The target was a DUF1573 domain-containing protein from Alistipes indistinctus.

Target sequence: MKRLSLILLLLFAAWGGLRAQPALTLLQKGYDLGSIPEDGGTVSRVYTFRNSGNAPLVVVRAETSCTCTKADISKKPVMPGQEGTVTVTYNPRRQHGAFNKAISIYTNVPGARYVVTLRGEVTVR

Starting nanobody, numbered sequentially along the chain: QVQLVESGGGLVQPGGSLRLSCAASGFTLSDAIASWVRQAPGEGFEWVSSIFEDGETADGDSAKGRFTTSRDDAKNTLYLQMSNLQPEDTGVYYCATVIILDPDRPRNSWGQGTQVTVSS

Here is the predicted structure of the unmutated complex.
């Protein structure tokens, strides 16, 4: 009798205590473009992430610090254990010297903010 | 206070149709990204479709050409119209929402699911 009640409590506690939560794990945190020419056109890099949680993960927006850097996202849910991407495009035109750009990724993970980086050096011809 | 209640599941023959409903309370559904997600026995979760705040929809591979997602703002209800159902569509169908009233504090909700069984 007590063992049966304990089993029911353990099953109920495990079920009721498990909360579905998304979590984001970055597979790429940064890229170094090295030296790139000012007139060589835009350069794109793909940042892959995994939903390391047990609920659907959504990227809500991505923010960049300048018009030289553009982030493309999809708001389609990423299921647990699946991967999603953010594509960052840098335009070196009218730039020069070393750069290190931060891209802020906002998600449905409560209280969390994610940042990826893109760095390099623009050379003038 | 936030609640999602799925309904409309049941037993249907292959080739049949069902309409699933997800009644939302405690928030305005058009303030959320709303999705249908399913889980077949012994499988992981599969994204079926989403409707965004502006009413634009996106479909997963399993839904393209057969399922239509819609939202009735007056009833605060999400729908999934399923047609030409096949045995591989069998599973529990969940309504999931991301509430974006405060973009720095998104809120996630899941319903309890509704069973869809496709069998002859």
């Amino acid at each position: 009798m007590k063992r049966l009640s304990l089993i029911l409590l353990l099953l109920f506690a495990a079920w009721g205590g498990l909360r579905a939560q998304p979590a984001l794990t970055l597979l790429q945190k940064g890229y170094d473009l090295g030296s790139i020419p000012e007139d060589g056109g835009t350069v794109s890099r793909v940042y892959t992430f995994r939903n390391s949680g047990n609920a659907p993960l959504v990227v809500v927006r991505a923010e960049t610090s300048c018009t030289c850097t553009k982030a493309d996202i999809s708001k389609k849910p990423v299921m647990p254990g699946q991967e999603g991407t953010v594509t960052v495009t840098y335009n070196p035109r009218r730039q020069h010297g070393a750069f290190n750009k931060a891209i802020s990724i906002y998600t449905n993970v409560p209280g969390a903010r994610y940042v990826v980086t893109l760095r390099g050096e623009v050379t003038v011809r | 206070q936030v609640q999602l209640v799925e309904s409309g599941g049941g037993l249907v023959q292959p080739g049949g149709s069902l309409r699933l409903s997800c009644a939302a309370s405690g928030f305005t559904l058009s303030d959320a990204i709303a999705s249908w997600v399913r889980q077949a026995p012994g499988e992981g979760f599969e994204w079926v479709s989403s409707i965004f705040e502006d009413g634009e929809t996106a479909d997963g591979d399993s839904a393209k050409g057969r399922f239509t997602t819609s939202r009735d703002d007056a009833k605060n209800t999400l729908y999934l119209q399923m047609s030409n159902l096949q045995p591989e569509d069998t599973g529990v169908y969940y309504c999931a929402t991301v509430i974006i009233l405060d973009p720095d504090r998104p809120r996630n909700s899941w319903g309890q699911g509704t069973q869809v069984t496709v069998s002859s």

All structures and effects described here were computed, and none was confirmed by experiment.

## I100V and N108R

In CDR3 of the starting binder, I100 rested against target V60, while N108 hydrogen-bonded to the target's own N108, including its backbone. With I100V and N108R, predicted affinity was much lower. The mutant could not be placed reliably, and either substitution may have been responsible.

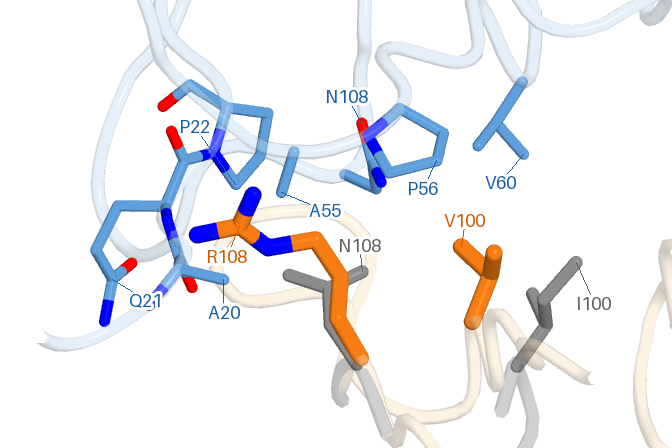
I100V and N108R laid onto the parent's pose near target V60 and N108, with old side chains gray, new ones orange and target residues blue. Dashes in these pictures mark polar contacts in a single prediction; the text goes by what most predictions agree on, which may be fewer bonds.

## S50R

S50R replaced a CDR2 serine that grazed target P77. Predicted affinity fell sharply. No dependable pose emerged; a long, charged side chain may not fit beside this proline.

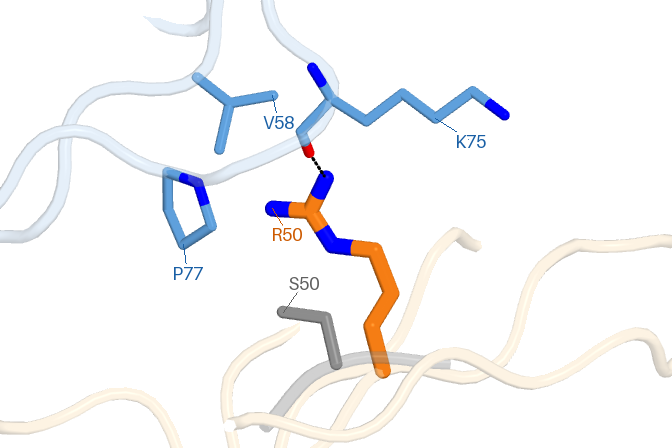
S50R with target V58, K75 and P77.

## V98H

V98H altered a CDR3 valine lying against target V58 and N108. Predicted affinity was far below the parent's. The pose was uncertain, but histidine's larger, polar ring plausibly suited this site less than a compact hydrocarbon.

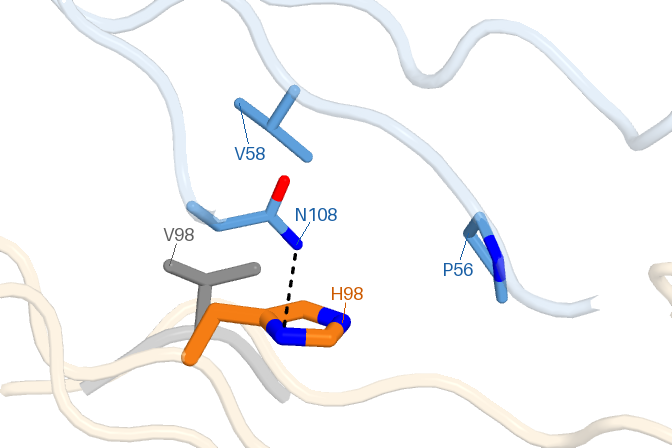
V98H with target P56, V58 and N108.

## S50V and N108D

S50V changed the serine near target P77, and N108D made the hydrogen-bonding asparagine acidic. This mutant had much lower predicted affinity and no reliable placement. Aspartate lacks the amide's hydrogen-bond donor, a possible cause, although S50V may have contributed.

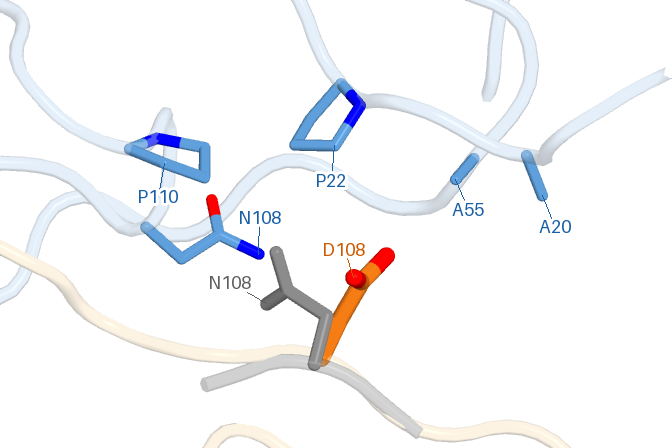
N108D laid onto the parent's pose near target P22, A55 and N108.

## F52M and N108G

F52M removed a CDR2 ring lying against target K75, and N108G removed the side chain facing target N108. Predicted affinity dropped steeply. The complex was too uncertain to show which loss mattered.

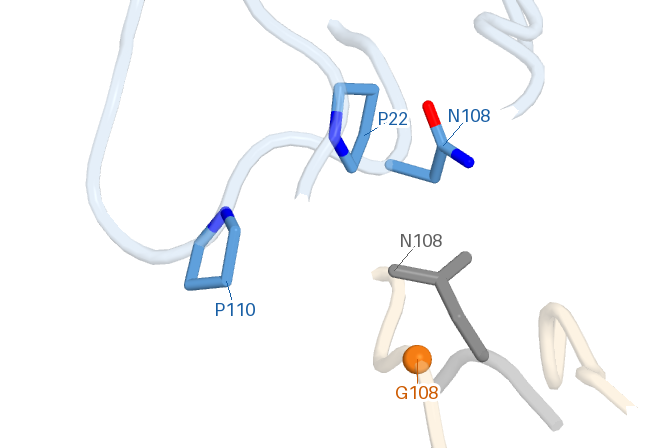
N108G with target P22, N108 and P110.

## I33L, F52W, R107P and N108T

I33L in CDR1 and F52W changed residues touching target K75. R107P replaced a CDR3 residue without a stable contact, and N108T replaced the hydrogen-bonding amide. The result was a far lower predicted affinity. No trustworthy pose was obtained, though lost hydrogen bonds or a proline-constrained loop could have played a part.

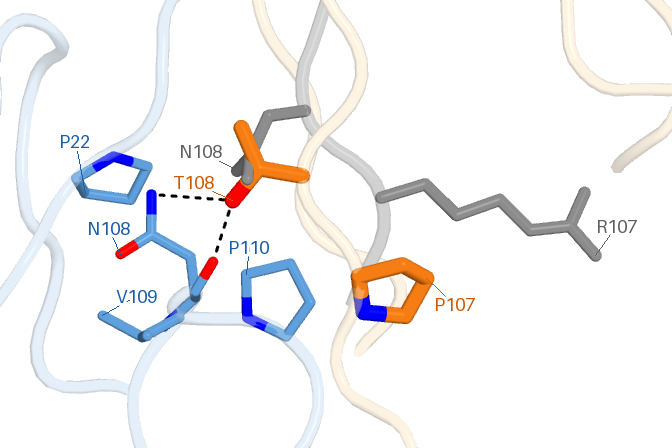
N108T and R107P with target P22, N108, V109 and P110.

## P106S

P106S replaced a CDR3 proline resting against target N108. Predicted affinity was lower. The mutant's position was unresolved; serine may have offered too little nonpolar surface.

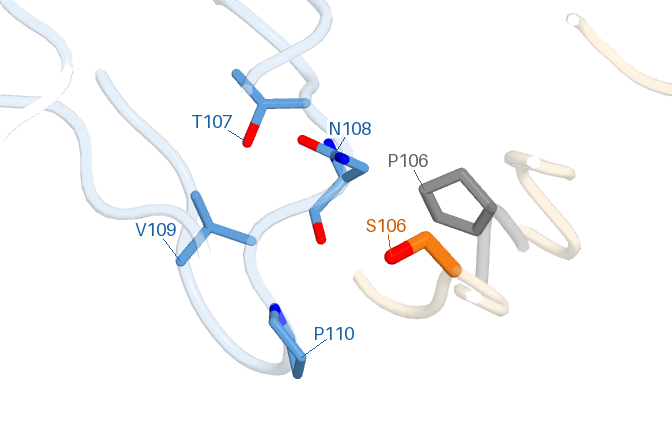
P106S with target T107, N108, V109 and P110.

## I33Y, S35G, A58E and V98W

This mutant combined I33Y, S35G, A58E and V98W, at positions that touched target K75, P77 (lightly), K76, and V58 and N108, respectively. Its predicted affinity was below the parent's. Y33 hydrogen-bonded to the backbone of target K75 and W98 spread across target P56, V58 and P77, but G35 and E58 made no lasting contact. The binder shifted, losing contacts that included I100 with target V60 and the salt bridge from D104 to target R61. The bulky rings may have displaced CDR3.

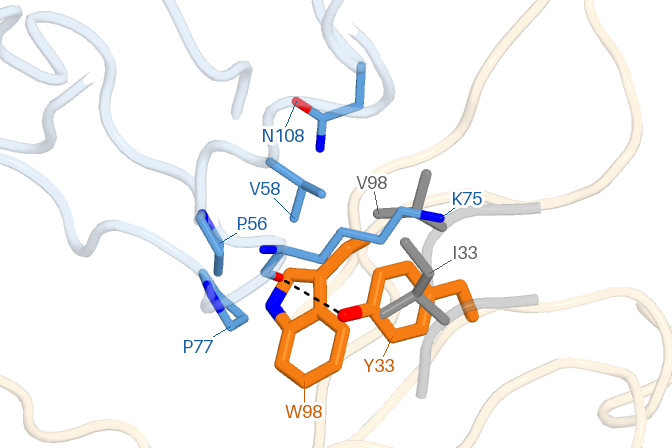
V98W and I33Y with target P56, V58, K75, P77 and N108.

## E56T and P106T

E56T changed a CDR2 residue with no consistent contact, and P106T changed the proline against target N108. Predicted affinity was higher, and this mutant became the parent. T56 remained unengaged, whereas T106 reached target V60 as well as N108. Threonine's methyl group may have supplied packing that serine could not, although the two substitutions were not separated.

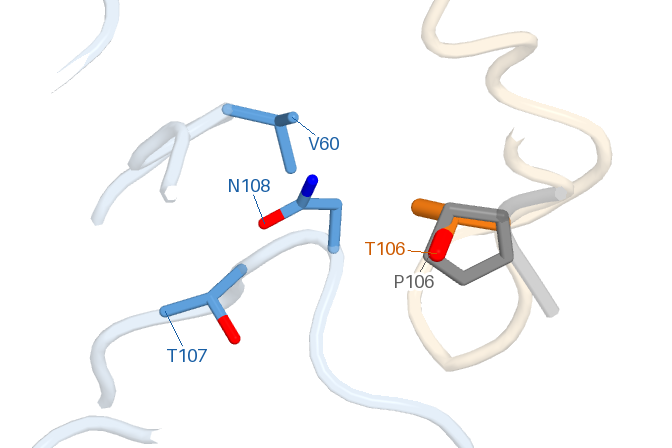
P106T with target V60, T107 and N108.

## D104E

In the new parent, CDR3 residue D104 lay against target Y106. D104E left predicted affinity essentially unchanged and was not retained. Glutamate made the same contact, so its extra length apparently added little.

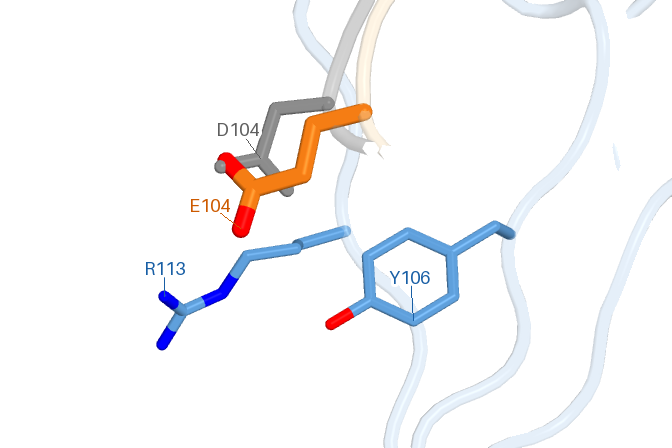
D104E with target Y106 and R113.

## T106R and N108L

T106R replaced the threonine touching target V60 and N108, while N108L exchanged the amide for a hydrocarbon. A large fall in predicted affinity followed. No pose was reliable, but leucine's side chain cannot hydrogen-bond, and arginine may have crowded the site.

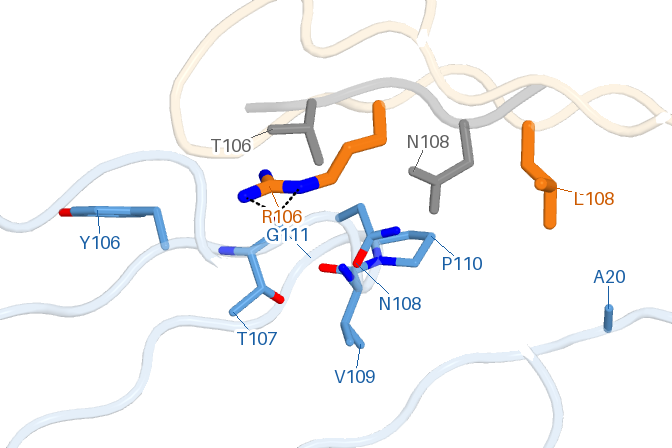
T106R and N108L with target Y106, T107, N108 and P110.

## P103Q and N108S

P103Q changed a CDR3 proline that brushed target R61 and Y106, and N108S shortened the asparagine bonded to target N108. Predicted affinity was lower. Q103 gained a backbone hydrogen bond with target R61. S108 still bonded to target N108 but lost the packing and the bond to its backbone, which probably outweighed that gain.

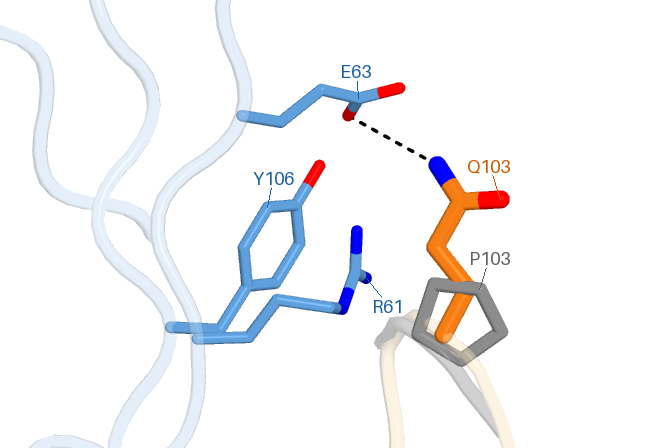
P103Q with target R61, E63 and Y106.

## P103R

P103R replaced the same lightly engaged proline on its own. Predicted affinity rose, and the substitution was carried forward. R103 lay along target R61, made a backbone hydrogen bond with it and formed a salt bridge with target E63. These contacts with the strand evidently compensated for bringing two arginines together.

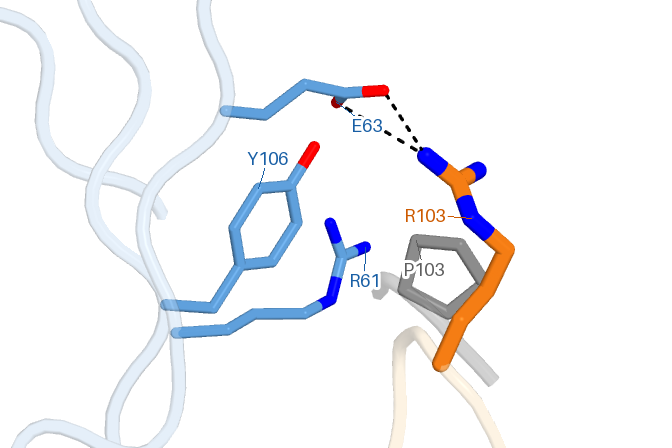
P103R with target R61, E63 and Y106.

## S35L, F52W, A58Q and D104E

S35L changed the serine skimming target P77, F52W the ring against target K75 and K76, and A58Q the alanine against K76. D104E altered an aspartate that now salt-bridged target R61 and made a backbone hydrogen bond with R113. The mutant had higher predicted affinity and became the parent.

L35 met target P56 and P77, while W52 covered target V58, V60 and K75 and hydrogen-bonded to the K75 backbone. Q58 touched both target lysines, and E104 lay against target Y106. Binder D54 replaced E53 as the salt-bridge partner of K75, which also bonded to T56. Fuller coverage of the nonpolar surface was a likely benefit, but no substitution could be credited individually.

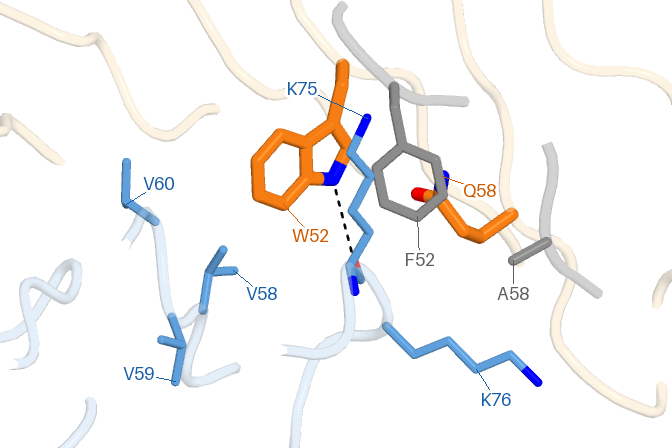
F52W and A58Q with target V58, V60, K75 and K76.

## I33F, L35M, R103Y and E104V

I33F enlarged a residue in marginal contact with target V58 and V60, and L35M changed the leucine against target P56 and P77. R103Y and E104V removed the charges facing target E63 and Y106, respectively. Predicted affinity came out lower. F33 reached target V58 and P77, and M35 and V104 kept their predecessors' contacts, but Y103 offered E63 a hydrogen bond in place of the salt bridge. D54 and T56 also lost their bonds to target K75, and I100 left target V60. These losses probably outweighed the added packing.

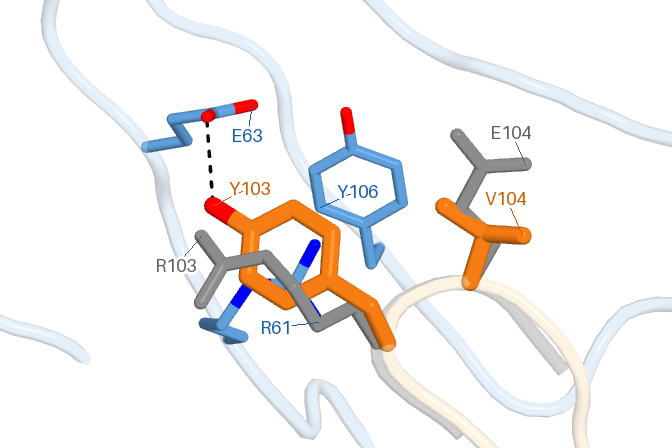
R103Y and E104V with target R61, E63 and Y106.

## T56N and N108L

T56N and N108L replaced residues hydrogen-bonded to target K75 and N108, respectively. Predicted affinity declined. N56 only grazed K75, and L108 sat loosely among target P22, A55, P56 and N108, suggesting that light contact could not replace the hydrogen bonds.

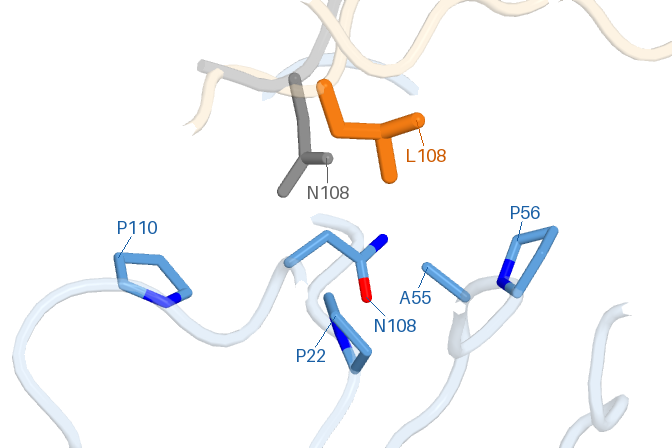
N108L with target P22, A55, P56 and N108.

## N108Y

N108Y alone replaced the asparagine bonded to target N108. Predicted affinity was much lower. Y108 lay against target P22, N108 and P110 without the former hydrogen bonds. L35 lost target P56 and P77, and W52 lost target V58, so the ring apparently disturbed the wider interface too.

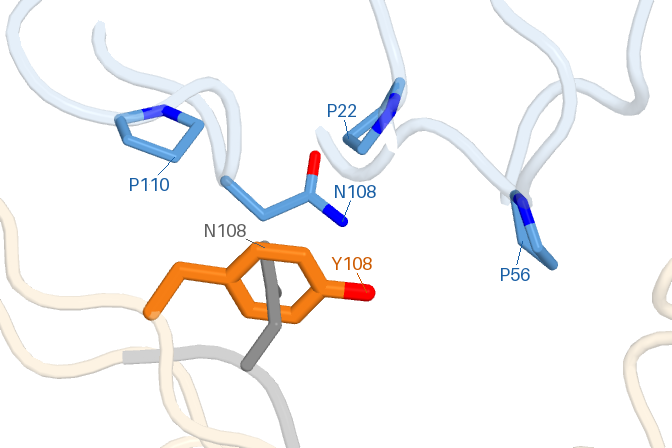
N108Y with target P22, P56, N108 and P110.

## D54A, E104L, T106L and N108S

D54A removed the CDR2 salt bridge to target K75, and E104L changed the residue against target Y106. T106L and N108S replaced residues bonded to the backbones of target T107 and N108. Predicted affinity fell far below the parent's. L104 kept its contact, L106 touched target V60, T107 and N108, and S108 still bonded to target N108. However, both backbone bonds disappeared, as did the bonds from W52, D54 and T56 to target K75. Trading this polar network for packing probably explained the fall.

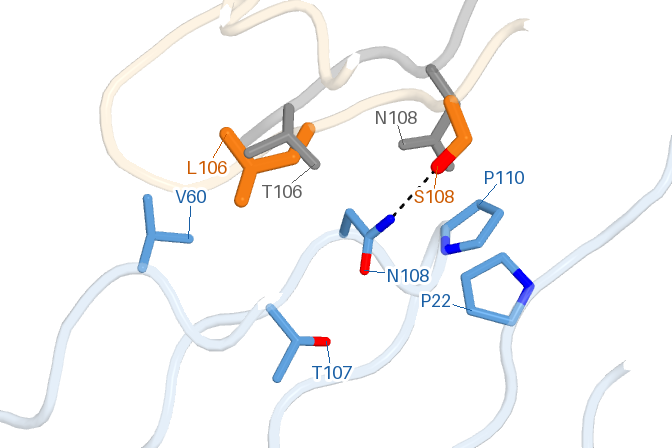
T106L and N108S with target V60, T107 and N108.

## What the predictions favored

The best design carried S35L, F52W, E56T, A58Q, P103R, D104E and P106T. Its modelled interface was confident, and its predicted affinity was much higher than that of the starting binder.

Its sequence: QVQLVESGGGLVQPGGSLRLSCAASGFTLSDAIALWVRQAPGEGFEWVSSIWEDGTTQDGDSAKGRFTTSRDDAKNTLYLQMSNLQPEDTGVYYCATVIILDRERTRNSWGQGTQVTVSS

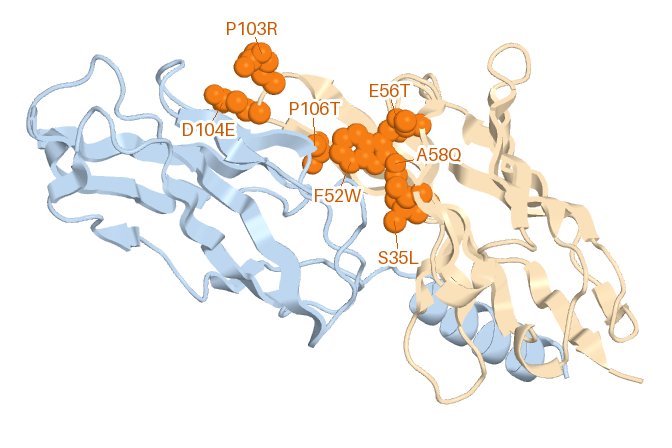
The final complex, with the target pale blue, the binder pale orange and side chains differing from the start as orange spheres.

The predictions favored nonpolar cover for target P56, V58, V60, P77 and M79, supplied by binder L35, W52, V98 and I100 and framework residues W47 and W110. Around target K75 they favored an acid at binder position 54, a hydroxyl at 56 and tryptophan at 52, with Q58 alongside, although these were supported only in combination. In CDR3, they favored arginine at 103 to reach target E63, threonine at 106 beside target T107, and asparagine at 108 to pair with target N108. Either acid served at 104.

Every mutant that replaced binder N108 had lower predicted affinity, though only tyrosine was tested alone. The predictions also disfavored arginine at 50, larger rings at 98, serine at 106, and combinations that gave up hydrogen bonds and salt bridges for extra nonpolar contact.